The binder in this post covers a surface of helix, strand and loop, where aromatic side chains lie among charged ones. That surface belongs to a SUKH-3 domain-containing protein from a Clostridiaceae bacterium, and the binder is a helical miniprotein of 94 residues.

Target sequence: MNQNTINRLLYAGWHHNRKININSIKQKYNQIGLEMPNNVEQFLIEFGMIKIDAPDKKYYDVDFNPFKAIGDYFDSDYFRECLIEYGVNDMVYPIGEARQSNLIVLMTEQNVFYCFTDGCLVKVGDCIEDMLDCLVGECRKEEIILN

Starting binder: DAVDLWDFLFKALREIREAREELRANGEFSPEEREEIRENLREFRDALREFIENRGDELDDEERKIARRAYKKIRELMKLLGFDDDFDDDFDDV

A model of the two together, with the target as the first chain:
Amino acid sequence: MNQNTINRLLYAGWHHNRKININSIKQKYNQIGLEMPNNVEQFLIEFGMIKIDAPDKKYYDVDFNPFKAIGDYFDSDYFRECLIEYGVNDMVYPIGEARQSNLIVLMTEQNVFYCFTDGCLVKVGDCIEDMLDCLVGECRKEEIILN
Amino acid sequence: DAVDLWDFLFKALREIREAREELRANGEFSPEEREEIRENLREFRDALREFIENRGDELDDEERKIARRAYKKIRELMKLLGFDDDFDDDFDDV
């Protein structure tokens, strides 16, 4: 990870070997019909509930809060239908929001990370470190996927 | 500038996504909800059209494609909800 990525994560309360209790997040996943994969579980244990602010607009904000990403009406079938249009057939899991809650951050079982809203799919990493360098460090360019 | 445009586009697309999610969950909107959505979609469509017409040459190719998709998604949602609003087909060719 880039040093700026690390610094922003540290300011937001991340530290190496961070672990949180995610039982309430797992319960929320079950309520919406999702079974949390192991890689998503491990991600949320370390990075879940971290909010990285961007008060001076030098960087964009990201909030790894799955409750916000799920909201009242999250529908996994809807997202799968949408993502198929972009050539993404994998199951996706809501892990947070980016850019003032306008993009939902999604993770696959293969450690591929997307930001999504209807009409725009953005690939932001093929691993946790690349995603964090993209969304938090803003030192790795995202890939906008247009159909 | 470019940041303000991205925030505008993503906000509009997020509201479209949330409306589609709610429609799928509830099956329909109340008449009041439908009118509110219609007015919001018209506002986004008109603001996006005006931005493209007045500042479209400030957009790079990716920004222009996102703007066209936002316009198309607004049109598609309005059509899905049965609204009979005019859209400019020229925006589909970006």

Every structure here is computed, and every effect reflects a model's rating of the interface rather than a measurement. Each mutant is built on, and compared with, the best design so far, called the template. Changes always refer to binder residues.

What does E21L do in the binder's first helix?

Prediction: The mutant is superior by the score and becomes the template. Leucine packs against the target's Y78 and F79, as glutamate did, and the binder's R17 now also reaches Y78. A hydrocarbon side chain probably suits these rings better than a carboxylate, which is costly to shield from water.

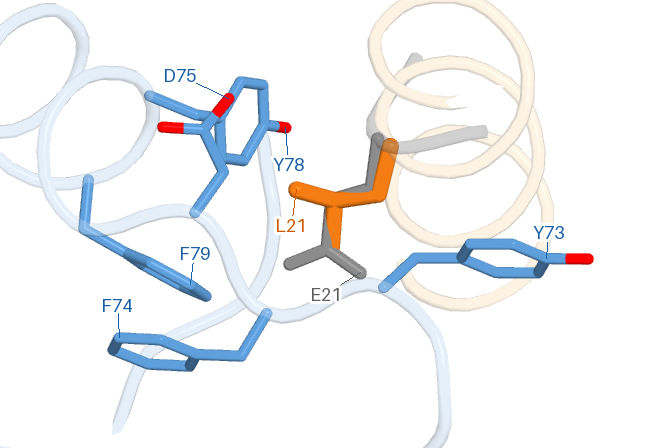
E21L near the target's Y73, Y78 and F79, with the old side chain gray, the new one orange and target residues blue. Only one of the repeated predictions is pictured each time, with dashes for its possible hydrogen bonds; only those that persist from model to model count as bonds in the text.

How does L13G, two turns earlier, fare?

Prediction: It is expected to enhance affinity and is carried forward. Leucine lay against the target's T117 and D118. Glycine gives up that packing, keeps the backbone hydrogen bond to T117 and adds one between its backbone and that of D118. The binder's F10 also gains a backbone bond to T117, though it leaves the target's C120. Removing the side chain seems to let the main chains draw closer.

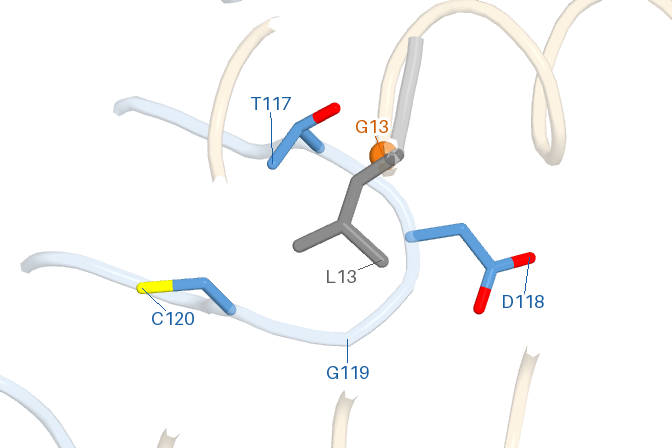
L13G beside the target's T117, D118 and G119.

What about K11H/R14Q/R69I?

Prediction: The calculation strongly disfavors this mutant. In the template, R14 lies against the target's S101 and N102, R69 in the third helix meets Y86 and G119, and K11 only grazes N102. The mutant cannot be placed reliably on the target. Losing these positive charges may matter, but no single change can be blamed.

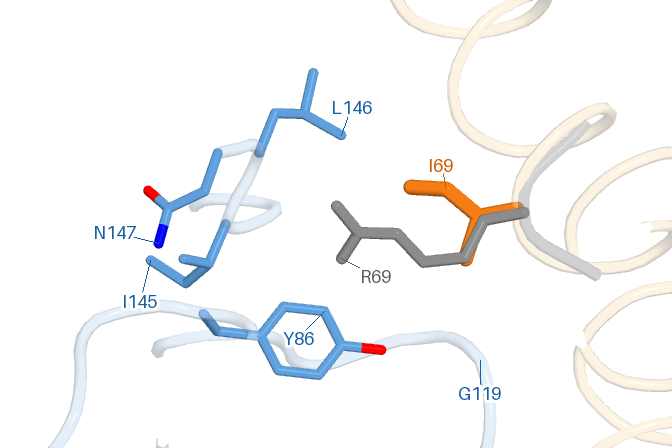
R69I overlaid on the template's pose, near the target's Y86, G119 and L146.

Does R20K make a difference?

Prediction: The score is essentially unchanged, and R20 stays. Lysine preserves both the packing on the target's Y78 and the salt bridge to D118. Either long, positive side chain appears able to do this job.

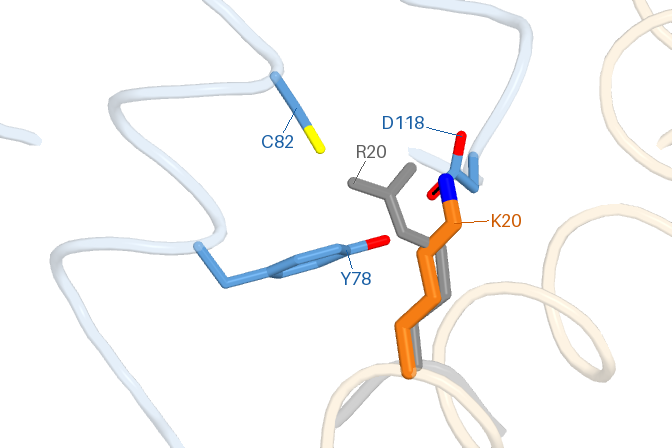
R20K with the target's Y78, C82 and D118.

What comes of A25I/K65W/I66L?

Prediction: The calculation has no real preference, so the template stands. Isoleucine meets the target's Y73 as alanine did. In the third helix, W65 extends from the target's L146 to N147, while L66 keeps C120 and I144 but loses L146. The extra bulk brings no net benefit, although opposing effects could be cancelling.

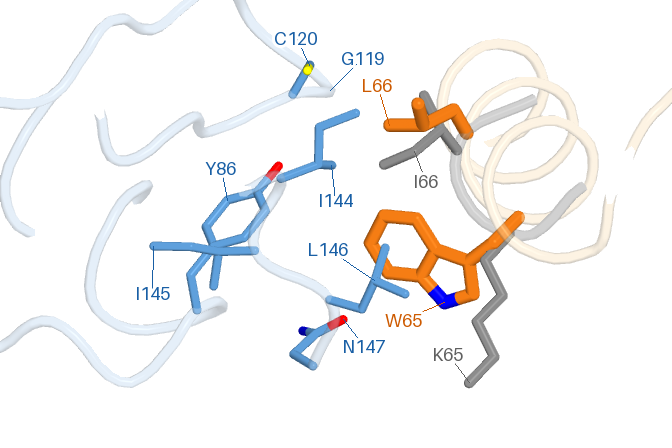
I66L and K65W near the target's C120, I144, L146 and N147.

How does F10H/I16L/E62M compare?

Prediction: It is far inferior by the score. Histidine keeps F10's contacts with the target's R99, L103 and T117 but loses N102. L16 still touches D118, and M62 still touches I144 and L146. Such small shifts hardly explain the drop. One possibility is that a smaller, more polar ring serves position 10 poorly.

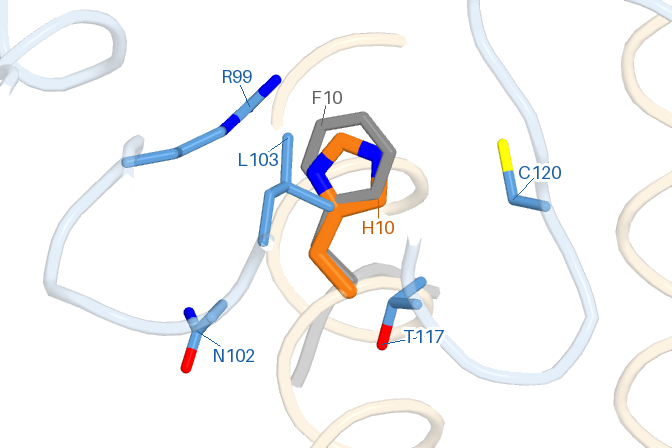
F10H among the target's R99, N102, L103 and T117.

What happens with L21Q?

Prediction: A large reduction in affinity is expected. The template's leucine nestles among the target's Y73, D75, Y78 and F79. Glutamine keeps the aromatic contacts and even makes a hydrogen bond to the Y73 backbone, but no longer touches D75. Since leucine outperforms both glutamate and this neutral amide, the site seems to reward nonpolar character, beyond the mere absence of charge.

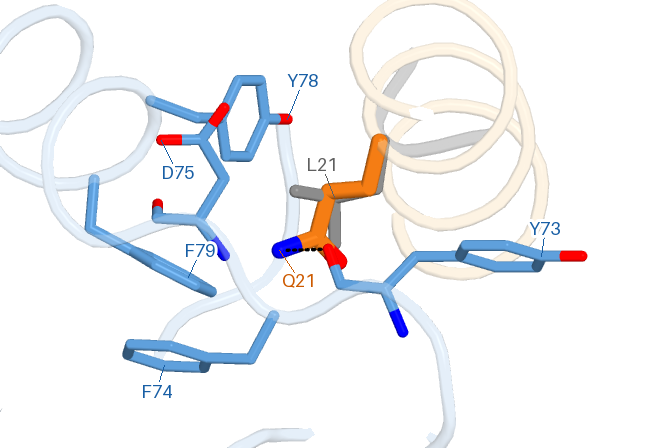
L21Q with the target's Y73, D75, Y78 and F79.

And L9I/R24F/R69V?

Prediction: This combination is heavily disfavored, and the model finds no dependable arrangement for the complex. In the template, R24 forms salt bridges with the target's D75 and E81 while resting on Y78. Phenylalanine cannot pair with those acids, which is a plausible cause. However, the mutant also replaces R69, a neighbor of the target's Y86, and L9, which only brushes T117.

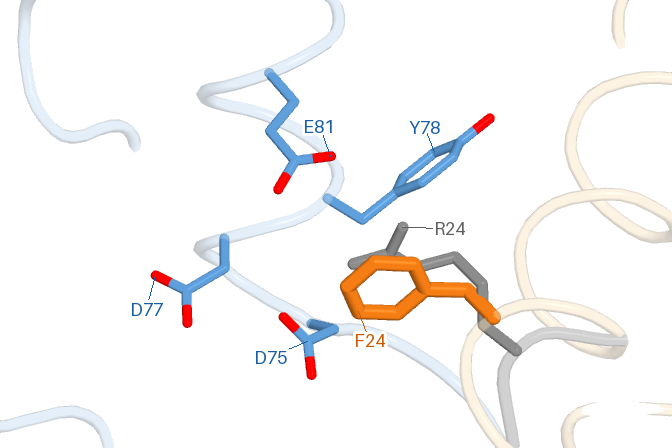
R24F near the target's D75, Y78 and E81.

Where does F10M/R24G/K65Y land?

Prediction: It falls far below the template by the score, with its placement on the target uncertain. The changes remove the ring that lay on the target's R99 and L103, the arginine that paired with D75 and E81, and the lysine beside L146. Either of the first two losses could be costly, but their effects cannot be separated.

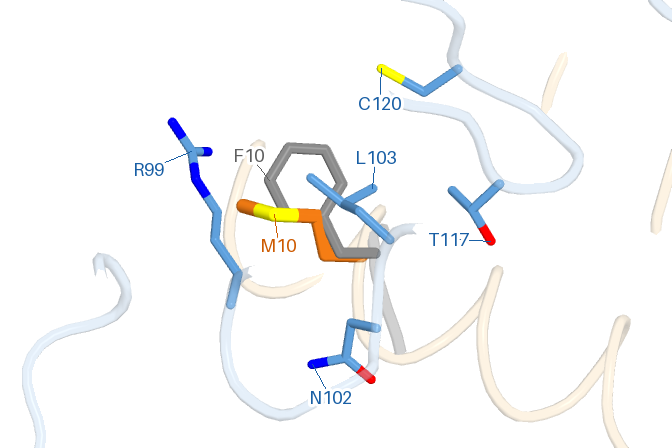
F10M near the target's R99, N102 and L103.

What is the effect of F10Y/I16V/D61E?

Prediction: The calculation favors this mutant, which becomes the template. Tyrosine retains the contacts of phenylalanine, V16 still touches the target's D118, and position 61 has no stable partner before or after. The binder's K73 even loses its salt bridge to D118, so the contacts do not account for the gain. Tyrosine is at least compatible with the site, perhaps because it keeps the six-membered ring.

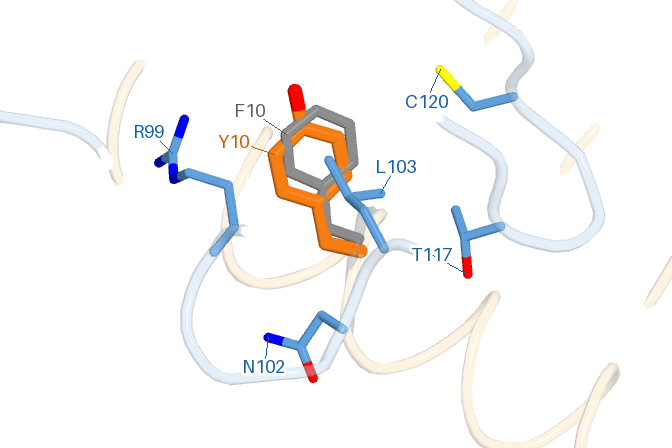
F10Y with the target's R99, N102, L103 and T117.

How does E22I/E33Q/F51Y turn out?

Prediction: Affinity is expected to rise, and all three changes are kept. Isoleucine takes over from glutamate against the target's Y73, and Q33 in the second helix makes a new hydrogen bond to that same tyrosine. Position 51 has no lasting target contact in either form. Elsewhere, the binder's W6 gains L146 and D7 pairs with R99, while Y10 and R17 lose contacts with N102. A better setting for Y73 may explain the gain, though no change is tested alone.

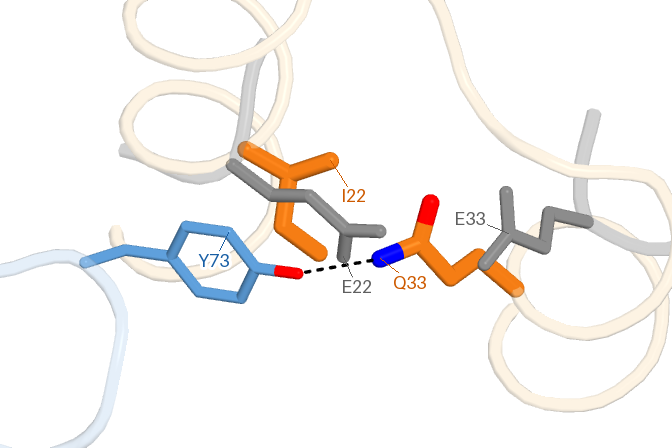
E22I and E33Q around the target's Y73.

What follows from L21V/R24W/E76L?

Prediction: The mutant is inferior by a wide margin, and its binding geometry is unresolved. E76L removes a negative charge near the target's D118, which might seem helpful. But valine has less reach than leucine toward Y73 and Y78, and tryptophan cannot replace the salt bridges to D75 and E81. Every mutant lacking R24 has fared badly, though always with other changes present.

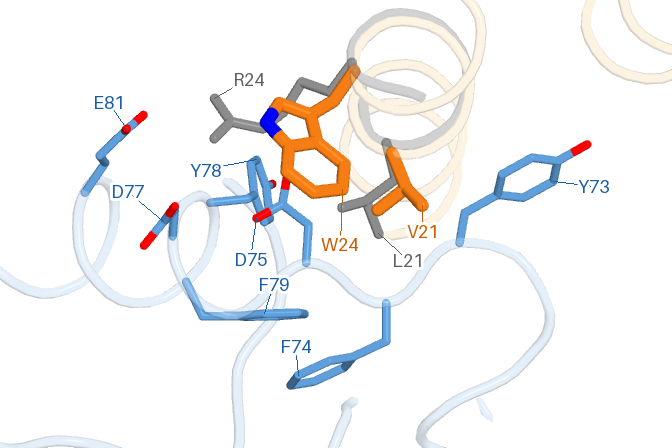
R24W and L21V overlaid on the template's pose, near the target's Y73, D75, Y78 and E81.

What does R20K do on the current template?

Prediction: Once again, no appreciable change in affinity is expected, and arginine is retained. Lysine lies on the target's Y78 and pairs with D118, supporting the idea that charge and reach matter more here than arginine's particular shape.

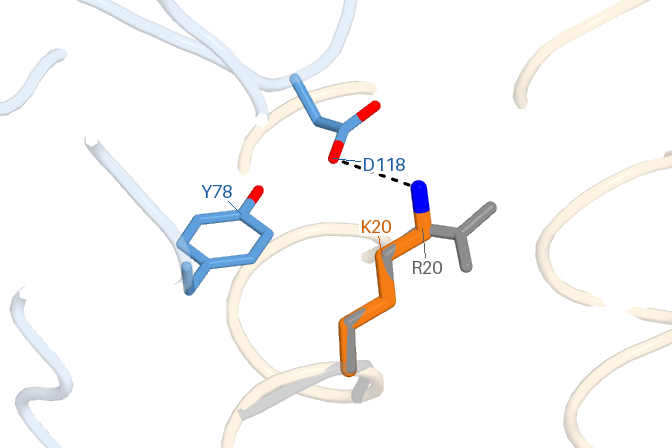
R20K with the target's Y78 and D118.

What about W6E, near the start of the first helix?

Prediction: It is disfavored by the calculation. Tryptophan covers the target's I144 and L146, whereas glutamate scarcely reaches I144 and loses L146. This nonpolar patch probably needs a broad, greasy partner.

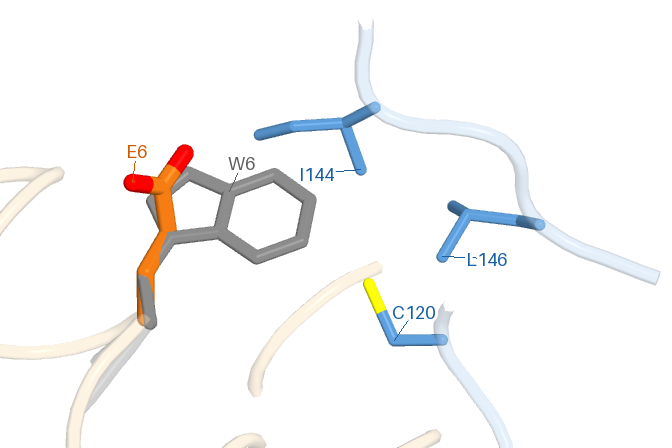
W6E near the target's C120, I144 and L146.

How does D7W/G13S/R14K perform?

Prediction: It is expected to reduce affinity sharply. W7 trades the salt bridge with the target's R99 for contacts with Y59 and Q100. K14 keeps N102 and adds S101. Serine puts a side chain back against T117, and the hydrogen bond to D118 no longer runs from backbone to backbone. The binder's Y10 loses R99 and its bond to T117, and W6 loses L146. Crowding at position 13 would fit the earlier result with leucine, but the other changes may contribute.

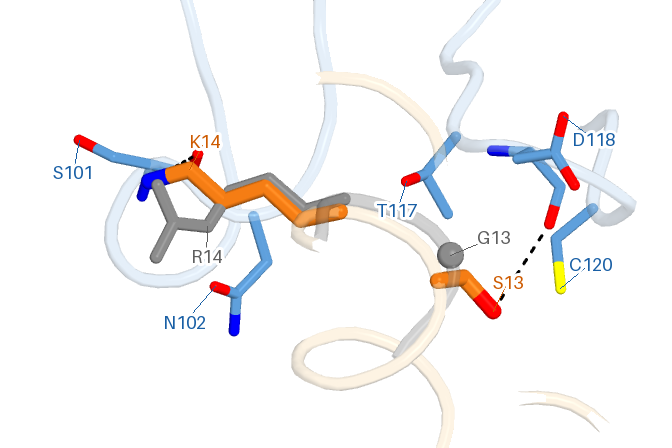
R14K and G13S near the target's S101, N102, T117 and D118.

The best design overall carries F10Y/L13G/I16V/E21L/E22I/E33Q/F51Y/D61E. It is far superior to the start by the score, and its interface is predicted with confidence.

Final binder: DAVDLWDFLYKAGREVREARLILRANGEFSPEQREEIRENLREFRDALREYIENRGDELDEEERKIARRAYKKIRELMKLLGFDDDFDDDFDDV

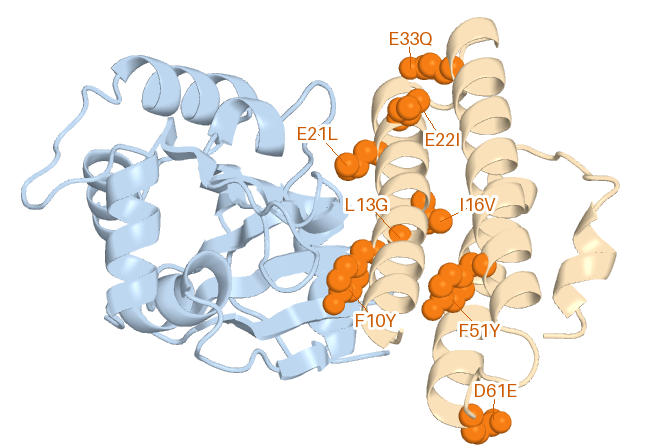
The final complex, with the target pale blue, the binder pale orange and side chains that differ from the start as orange spheres.

For this target, the predictions favor an interface carried mainly by the binder's first helix. Single changes give the clearest guidance: tryptophan at 6 over the target's I144 and L146, glycine at 13 for a close approach to T117 and D118, and leucine at 21 against the aromatic patch around Y78. Position 20 accepts arginine or lysine beside D118.

Combined changes suggest, less firmly, tyrosine or phenylalanine at 10, arginine at 24 for the target's D75 and E81, and isoleucine at 22 with glutamine at 33 around Y73. The calculations argue against polar residues at 21 and an acid at 6, and they urge caution about restoring a side chain at 13 or replacing R14, R24 or R69.